# Reshaping an antibody interface with acylphosphatase

The antibody Fv studied here covered a patch of a Bacillales acylphosphatase where two loops lie beside a helix. This surface offered exposed aromatic rings, charged side chains and backbone groups open to hydrogen bonding.

Target sequence: MNKRHHLIVEGKVQGVGFRYFTQEQAQHYGLAGWVRNLPDGTVELEAEGDDQQFDAFLEAIKTKNRFAKVEHIQHQIRDARNEEEGFTVKH

Starting antibody: VH: EVQLVQSGAEVKKPGESLKISCKGSGYSNINSFIGWVRQMPGKGLEWMGIIFLGDGATRYSPSFQGQVTISADKSITTAYLQWSSLKASDTAMYYCARIDVILNEDNPLLWGQGTLVTVSS VL: DIVMTQTPLSSPVTLGQPASISCRSSQSLLKNENIYGLSWLQQRPGQPPRLLIYEATNRFSGVPDRFSGSGAGTDFTLKISRVEAEDVGVYYCMQDLPLLATFGGGTKVEIK

In silico complex, binder last:
């Protein structure tokens, strides 16, 4: 069953290639949505797709970018929107 | 396969400008930093700075801040190292290196062949 | 800045004998859960550097098993169990824990 996840990612997550890494991982796991930098130094994203794929995606963005340090994630679950075909980096 | 190809050797005089290049091929560089490394004759390796190809963000080693400019053209997967006014002490081998945010067998630390820059009067 | 200190500066070795190269960092290179941001590079004469070991202990594909990496925290070692003529060159440790890496000063391995 598809769910939509809203995340605010806190830590050393800007200027370390995090948004583009997130996009690559979302594409790999077949998730739709978007990611962007916020002015306060955090990264905001929404990812929609299969729960098992999202769990793998979440683990990857928390741990696999060796230049990032993810310290905390605010996580909200929302109903699927089924409005996106891919995963984009917003500016 | 995946390669970094640097521009050819340069012989310059003090005060001249120079821009050398490092072109990636055989991969998308969206999750890659390109770093520049100096090796003075008979000396070790020194990181000069890095650039993220995805957004053009740069960081310089303190001793190189203000001494060179690192830039990129992501449409052709190319990073650049540039001097506005060369000095004799800039005589060195310059390497570029691809630094992926994931270091593993699929995303190795990859090195260019080097560009020899000779600056003499 | 993380300072990387290599010893020895030069390691002349008889063919077939072991070589051991030490690298010490000014601060821990631990990234998480026994993963260290420490690589070993080899630079043969006239060639660019190449990756030998990453994450302190992982031998890169195609690197002979006579090369091994060990260590933790701030102290790391590269061993060559039996030095061959093709192993002549300069070896560098490199930390890549923060985004901008730093190198050790290098260790020249040569045949005596």
């Amino acid at each position: 069953m598809n769910k939509r996840h809203h995340l605010i990612v806190e830590g050393k997550v800007q200027g370390v290639g995090f948004r583009y890494f997130t996009q690559e991982q979302a594409q790999h796991y077949g998730l739709a949505g978007w990611v962007r930098n916020l002015p306060d130094g955090t990264v905001e994203l929404e990812a929609e797709g299969d729960d098992q794929q999202f769990d793998a995606f979440l683990e990857a963005i928390k741990t696999k970018n060796r230049f990032a340090k993810v310290e905390h994630i605010q996580h909200q679950i929302r109903d699927a929107r089924n409005e996106e075909e891919g995963f984009t980096v917003k500016h | 396969e995946v390669q970094l190809v640097q521009s050819g050797a340069e012989v310059k005089k003090p005060g001249e400008s120079l821009k050398i290049s490092c072109k990636g091929s055989g991969y998308s560089n969206i999750n890659s930093f390109i770093g520049w490394v100096r090796q003075m004759p008979g000396k070790g390796l020194e990181w000069m700075g890095i650039i993220f190809l995805g957004d053009g963000a740069t960081r310089y080693s303190p001793s190189f801040q203000g001494q060179v400019t690192i830039s990129a053209d992501k449409s052709i997967t190319t990073a650049y190292l540039q001097w506005s006014s060369l000095k004799a002490s800039d005589t060195a081998m310059y390497y570029c290196a691809r630094i992926d945010v994931i270091l593993n067998e699929d995303n190795p630390l990859l090195w260019g062949q080097g560009t020899l820059v000779t600056v003499s009067s | 800045d993380i300072v990387m200190t290599q010893t020895p500066l030069s390691s002349p070795v008889t063919l077939g004998q072991p070589a051991s190269i030490s690298c010490r960092s000014s601060q821990s290179l631990l990234k998480n859960e026994n993963i260290y941001g420490l690589s070993w590079l080899q630079q043969r004469p006239g060639q660019p550097p190449r990756l030998l070991i990453y994450e302190a202990t992982n031998r890169f594909s195609g690197v002979p098993d006579r090369f091994s990496g060990s260590g933790a925290g701030t102290d790391f070692t590269l061993k060559i169990s039996r030095v061959e003529a093709e192993d002549v060159g300069v070896y560098y440790c490199m930390q890549d824990l923060p985004l901008l890496a730093t190198f050790g000063g290098g260790t020249k391995v040569e045949i005596k």

One target loop carried Gly15, Val16 and Gly17 into a helix bearing Arg19, Tyr20, Phe21 and Glu24, while the other ran from Lys64 through Arg66 and Phe67 to Ala68. Antibody residues are marked HC (heavy chain) or LC (light chain) and numbered sequentially along each chain; unmarked residues belong to the target.

Every structure and binding effect described here was computed, not measured. Each mutant was built from, and compared with, the best design so far, called the current lead.

## 1. LC Pro98→Glu + LC Leu99→Met

This mutant was predicted to bind more tightly than the starting antibody and became the current lead. In CDR-L3, LC Leu99 had rested against Phe67, and the longer, flexible methionine reached Val16 as well. LC Glu98 only grazed Lys12 and Phe67, so the added hydrophobic contact seemed the likelier cause, although neither mutation was tested alone.

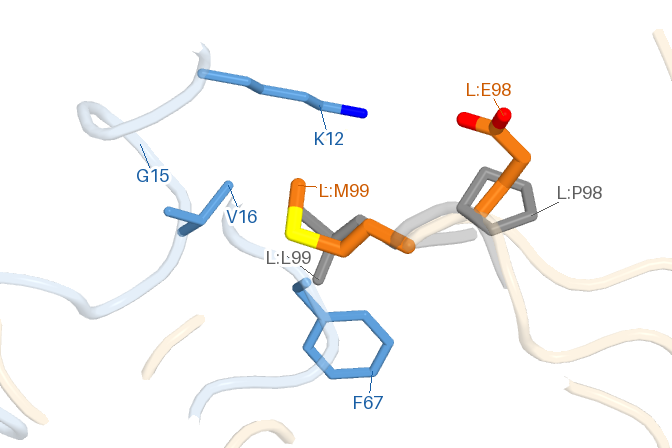
LC Pro98→Glu + LC Leu99→Met near Lys12, Val16 and Phe67, with old side chains gray, new ones orange and target residues blue. Throughout, dashed lines are the polar contacts of just the one model drawn; some don't hold up in repeat predictions, and the text doesn't count them.

## 2. HC Val101→Leu + LC Glu33→Asn

Predicted affinity hardly moved, and the lead was kept. In CDR-H3, HC Leu101 preserved the backbone hydrogen bond to Arg66 and the contact with Phe67, but traded Phe21 and Asn65 for Gly17. LC position 33, in CDR-L1, had no lasting contact with the target in either form.

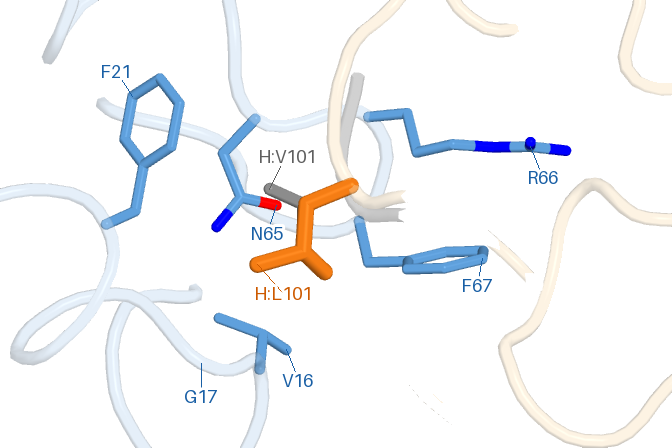
HC Val101→Leu among Gly17, Phe21, Asn65, Arg66 and Phe67.

## 3. HC Phe52→Tyr + HC Asp55→Tyr

These CDR-H2 mutations ranked about level with the lead and were not retained. HC Tyr52 lay against Gly17 and Tyr20 just as phenylalanine had. HC Tyr55 replaced the salt bridge to Arg19 with a hydrogen bond and packing against Arg19 and Tyr20, which may have offset the lost charge pairing.

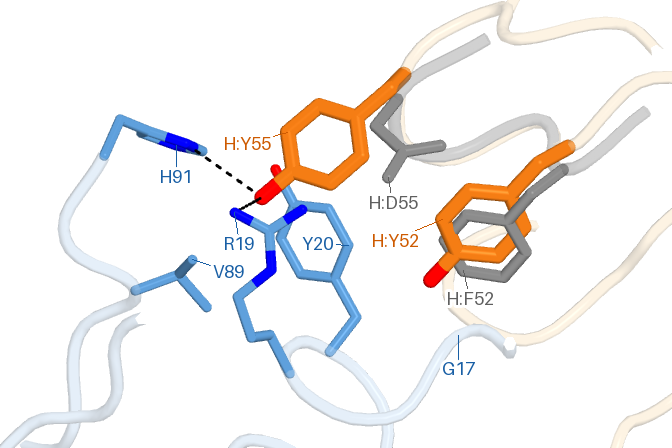
HC Phe52→Tyr + HC Asp55→Tyr beside Gly17, Arg19 and Tyr20.

## 4. HC Asn29→Ser + HC Ile102→Glu

The prediction showed little difference, so the lead stood. In CDR-H3, HC Glu102 stayed against Lys64 without forming a salt bridge and lost isoleucine's contact with Phe21. HC Ser29 in CDR-H1 newly brushed Glu24, and HC Arg59 gained a hydrogen bond to the Gly15 backbone. The gains and losses may have cancelled.

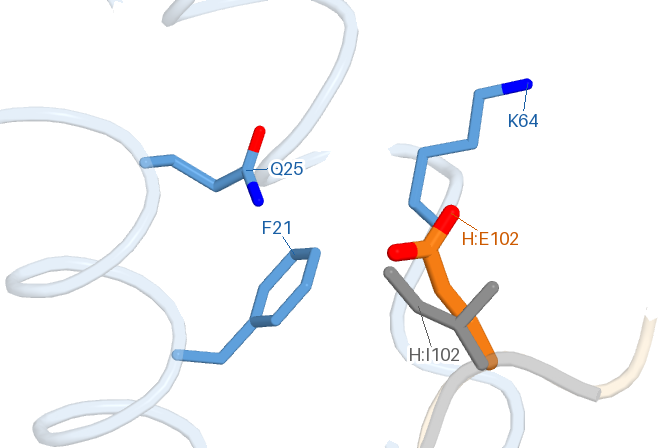
HC Ile102→Glu with Phe21, Gln25 and Lys64.

## 5. HC Asn31→Trp + HC Asp55→Ile

This mutant came out behind in the prediction and was dropped. In CDR-H1, HC Trp31 spread from asparagine's contact with Tyr20 onto Phe21 and Glu24. HC Ile55 touched Tyr20 but could not pair with Arg19, and HC Phe33 lost Val16. The extra nonpolar surface apparently did not repay those losses.

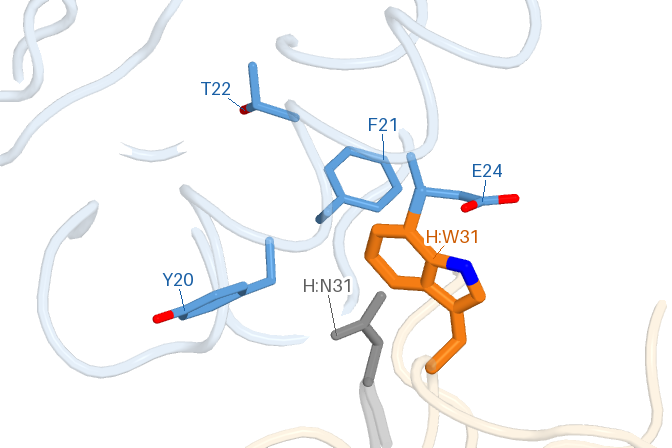
HC Asn31→Trp beside Tyr20, Phe21 and Glu24.

## 6. LC Lys31→His + LC Met99→Phe

The pair ranked roughly even with the lead, which stayed in place. In CDR-L1, LC His31 kept lysine's packing against Arg66 and added hydrogen bonds to the backbone of Asn65, Arg66 and Ala68. CDR-H3 also gained bonds to that loop. LC Phe99 held Val16 but lost Phe67, perhaps offsetting these gains.

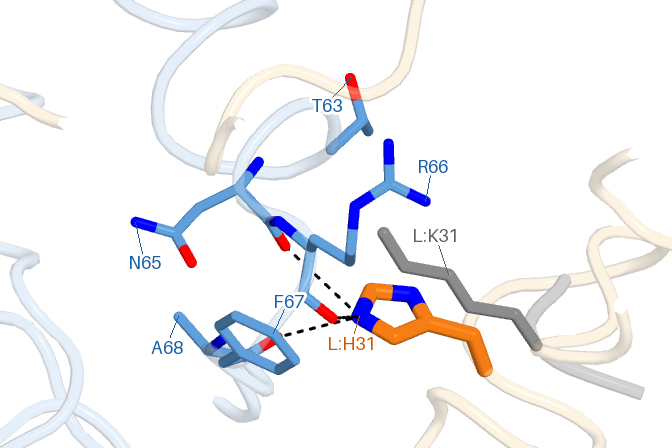
LC Lys31→His near Asn65, Arg66 and Ala68.

## 7. HC Asp100→Pro + LC Glu33→Asn

Predicted affinity was higher, and both mutations entered the current lead. HC Pro100 kept aspartate's backbone hydrogen bond to Arg66, while LC Lys31 and LC Asp96 gained hydrogen bonds to the same residue. LC Asn33 made no stable contact and had appeared in the neutral mutant 2. That pointed, without proof, to the proline, whose ring may have steadied CDR-H3.

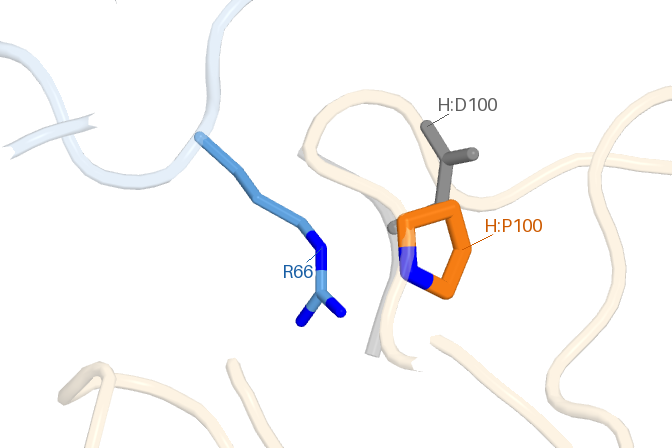
HC Asp100→Pro next to Arg66.

## 8. HC Val101→Tyr + LC Met99→Leu

This combination was predicted to bind more weakly and was set aside. HC Tyr101 kept valine's contacts and added packing and a hydrogen bond at Gly17, but the HC Gly54 backbone lost its bond to Tyr20. LC Leu99 no longer reached Val16. Either the bulky ring or the shorter light-chain residue could have been responsible.

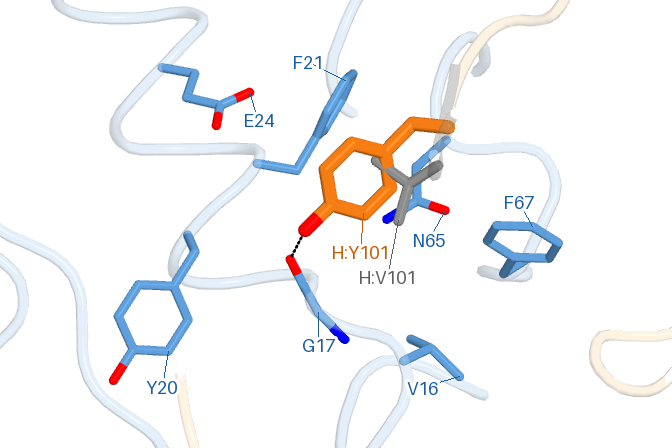
HC Val101→Tyr among Gly17, Tyr20, Phe21, Asn65 and Phe67.

## 9. HC Leu103→Tyr + LC Met99→Ile

The mutant ranked worse, leaving the lead unchanged. In CDR-H3, HC Tyr103 added a hydrogen bond to leucine's packing against Arg66, but LC Asp96 lost its backbone bond there and HC Val101 lost Phe67. LC Ile99, like leucine, touched Phe67 without Val16, again suggesting that methionine's reach mattered.

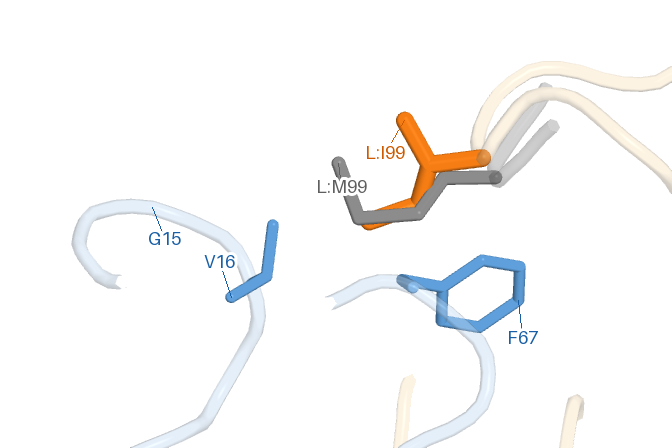
LC Met99→Ile with Gly15, Val16 and Phe67.

## 10. HC Phe52→Met + LC Asp96→Thr

Predicted affinity was lower, and neither mutation was kept. HC Met52 retained Gly17 but gave up the aromatic contact with Tyr20. In CDR-L3, neutral LC Thr96 preserved the backbone bond to Arg66 but not the salt bridge, and HC Leu103 also came away from Arg66. Losses on either side of the patch could have contributed.

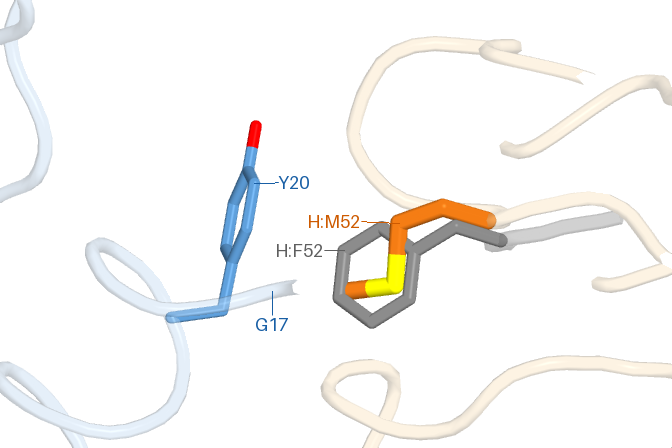
HC Phe52→Met beside Gly17 and Tyr20.

## 11. HC Asn31→Thr + HC Phe33→Gln

This CDR-H1 pair fell far behind in the prediction and was discarded. In the lead, HC Asn31 touched Tyr20 and HC Phe33 covered Val16 and Phe67. The mutant could not be placed reliably on the target, so its contacts were unknown. Replacing a ring with a polar amide at a hydrophobic site was a plausible but unconfirmed cause.

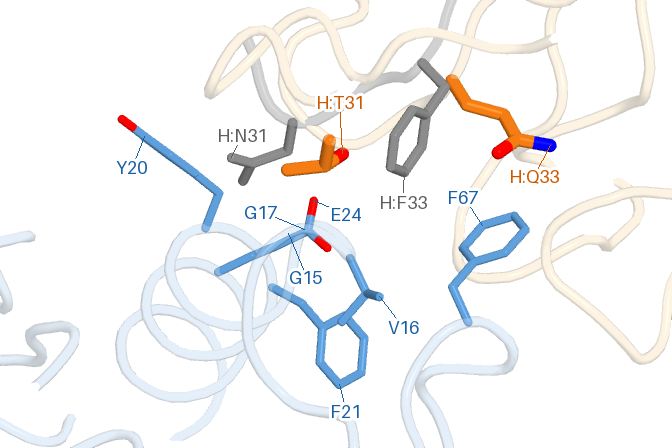
HC Asn31→Thr + HC Phe33→Gln with Val16, Tyr20, Glu24 and Phe67.

## 12. HC Asn31→Phe + HC Ile99→Met

Weaker binding was predicted, so the lead remained. HC Phe31 added Glu24 to the existing Tyr20 contact. In CDR-H3, HC Met99 met Phe67 as isoleucine had, but nearby HC Val101 lost that ring. As in mutant 5, an aromatic residue at HC position 31 came with broader helix contact and lost packing elsewhere.

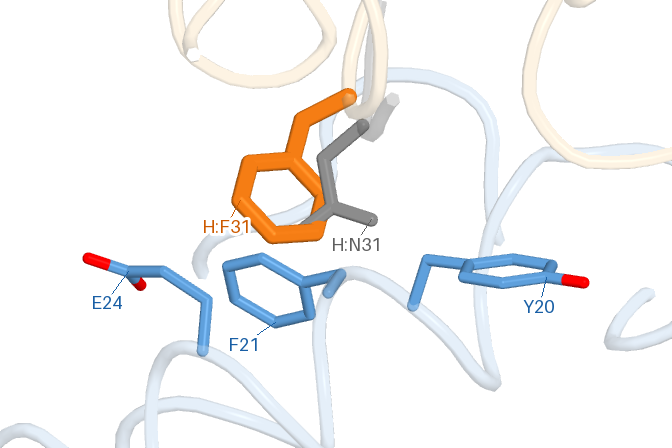
HC Asn31→Phe near Tyr20, Phe21 and Glu24.

## 13. HC Val101→Gly + LC Ala101→Phe

This mutant came out ahead in the prediction and became the current lead. HC Gly101 shed valine's packing against Phe21, Asn65 and Phe67 but kept the backbone bond to Arg66. From CDR-L3, LC Phe101 reached Phe67, where alanine had made no stable contact.

HC Ile99 now lay against Arg66, and the backbones of HC Ile102 and HC Leu103 bonded to Arg66 and Lys64, respectively. In exchange, HC Phe33 lost Val16, HC Gly54 lost Tyr20 and HC Ile102 lost Lys64. Glycine may have let CDR-H3 settle while the new ring took over at Phe67, but their effects were not separated.

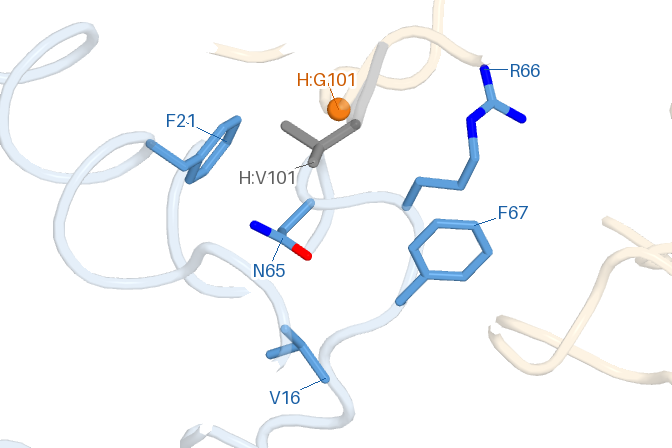
HC Val101→Gly among Phe21, Asn65, Arg66 and Phe67.

## 14. HC Asp55→Gly + LC Glu98→Asp

The pair ranked worse than the new lead and was not adopted. HC Gly55 lost the salt bridge to Arg19 and most of the contact with Tyr20. LC Asp98 formed a salt bridge with Lys12, which glutamate had only skimmed. The new charge pair apparently could not make up for the losses at the helix.

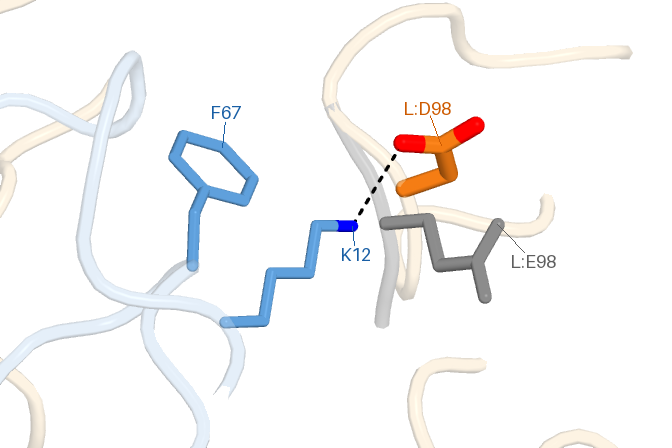
LC Glu98→Asp with Lys12 and Phe67.

## 15. HC Arg59→Lys + LC Leu97→Phe

Predicted affinity dropped, and the lead was retained. In CDR-H2, HC Lys59 kept the positive charge but lost arginine's hydrogen bond to the Gly15 backbone. In CDR-L3, LC Phe97 exchanged glancing contacts with Arg66 and Phe67 for one with Lys69. Although HC Phe33 regained Val16, LC Lys31 lost its bonds to Asn65 and Ala68, so poorer backbone recognition was a likely cause.

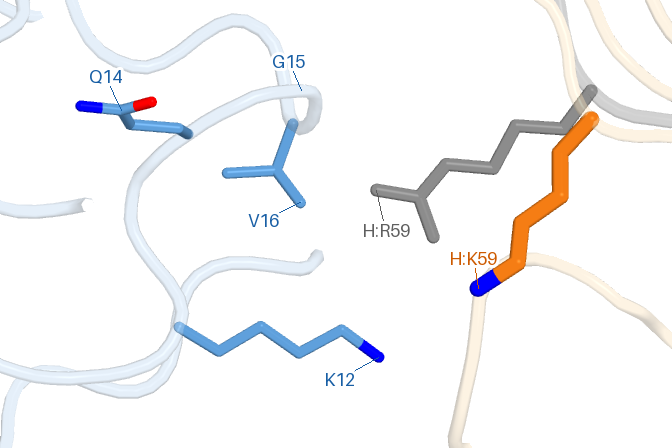
HC Arg59→Lys near Gln14, Gly15 and Val16.

## 16. HC Asp55→Phe + HC Ile99→Glu

This mutant was predicted to bind far more weakly and was rejected. HC Phe55 lay against Val16, Gly17 and Tyr20 but lost the Arg19 salt bridge. HC Glu99 paired with Arg66 at the expense of packing against Arg66 and Phe67. The antibody shifted, carrying HC Phe52 from Gly17 and Tyr20 to Val16 and Phe67, which suggested that the placement of charged and nonpolar groups had helped orient it.

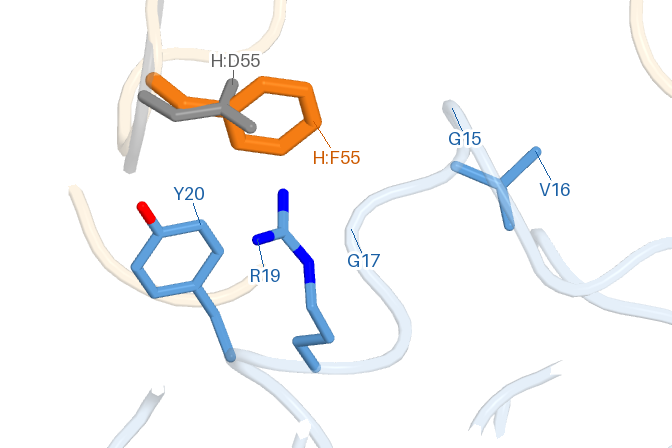
HC Asp55→Phe beside Val16, Gly17, Arg19 and Tyr20.

## 17. HC Ile102→Lys + LC Lys31→Asn

The prediction put this mutant behind the lead, and it went no further. HC Lys102 kept isoleucine's contacts with Phe21 and Arg66. The shorter LC Asn31 lost the packing against Arg66 and the bonds to the Asn65, Arg66 and Ala68 backbone. A new bond from LC Asn33 to the Thr63 backbone and the return of HC Phe33 to Val16 apparently did not compensate.

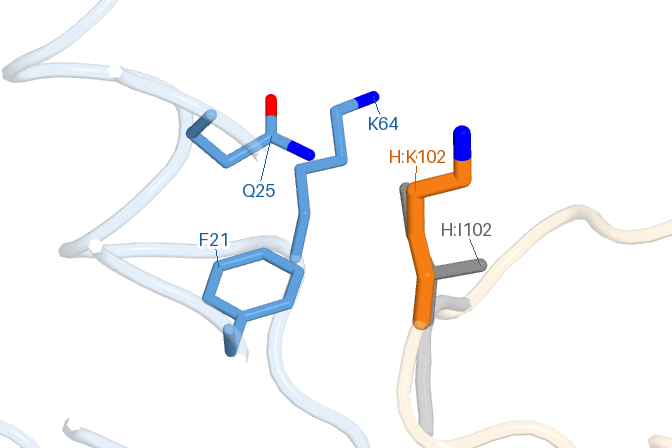
HC Ile102→Lys with Phe21, Gln25 and Lys64.

## 18. LC Lys31→Asn + LC Met99→Leu

Predicted affinity was much lower, so the lead stood. LC Asn31 again let go of the Arg66 loop, and LC Leu99 again missed Val16. HC Asp55 lost Tyr20, while HC Ile99 lost its packing and HC Pro100 its hydrogen bond at Arg66. Together these losses seemed to outweigh a restored salt bridge from LC Asp96 to Arg66 and renewed contact between HC Phe33 and Val16.

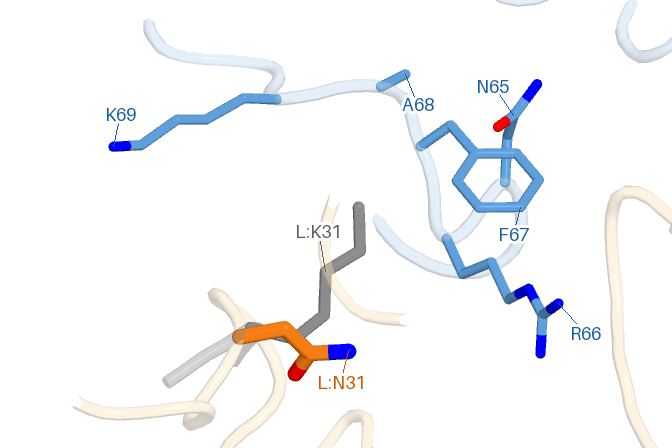
LC Lys31→Asn near Asn65, Arg66 and Ala68.

## The final design

Mutant 13 was the best design overall, carrying HC Asp100→Pro + HC Val101→Gly + LC Glu33→Asn + LC Pro98→Glu + LC Leu99→Met + LC Ala101→Phe. It ranked far better than the starting antibody, and its interface was predicted with moderate confidence.

Final sequence: VH: EVQLVQSGAEVKKPGESLKISCKGSGYSNINSFIGWVRQMPGKGLEWMGIIFLGDGATRYSPSFQGQVTISADKSITTAYLQWSSLKASDTAMYYCARIPGILNEDNPLLWGQGTLVTVSS VL: DIVMTQTPLSSPVTLGQPASISCRSSQSLLKNNNIYGLSWLQQRPGQPPRLLIYEATNRFSGVPDRFSGSGAGTDFTLKISRVEAEDVGVYYCMQDLEMLFTFGGGTKVEIK

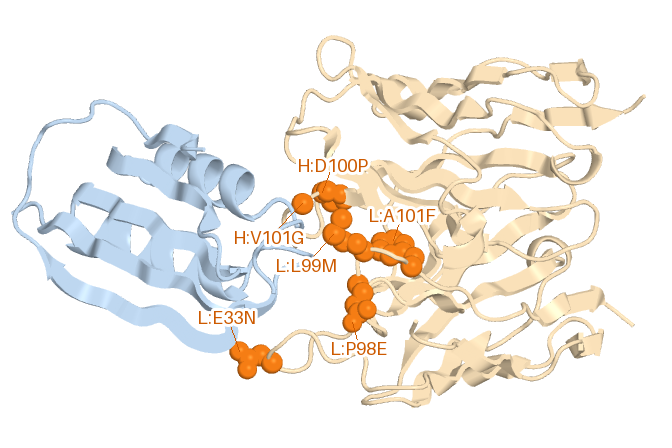
The final complex, with the target pale blue, the antibody pale orange and side chains that differ from the start as orange spheres.

## What this target wants from a binder

Because mutations came in pairs, preferences at single positions remained inferences. The predictions favored a hydrophobic enclosure for Phe67, built from HC Phe33, HC Ile50, HC Ile99, LC Met99 and LC Phe101. Of the residues tried at LC position 99, only methionine spanned both Val16 and Phe67.

They also favored hydrogen bonds along the loop from Lys64 to Ala68. These came from the CDR-H3 backbone, which fared best with HC Pro100 and HC Gly101, and from LC Lys31, where histidine also appeared workable. At the helix, the preferred residues were an aromatic at HC position 52 against Tyr20 and a polar partner for Arg19 at HC position 55, either aspartate or tyrosine. HC Arg59 held the neighboring Gly15 backbone.

The predictions argued against polar replacements for HC Phe33 or HC Ile99, large aromatics at HC position 31, asparagine at LC position 31, leucine or isoleucine at LC position 99, and leaving Arg19 unpaired. A new salt bridge or a larger ring generally did not help when established contacts were lost along with it.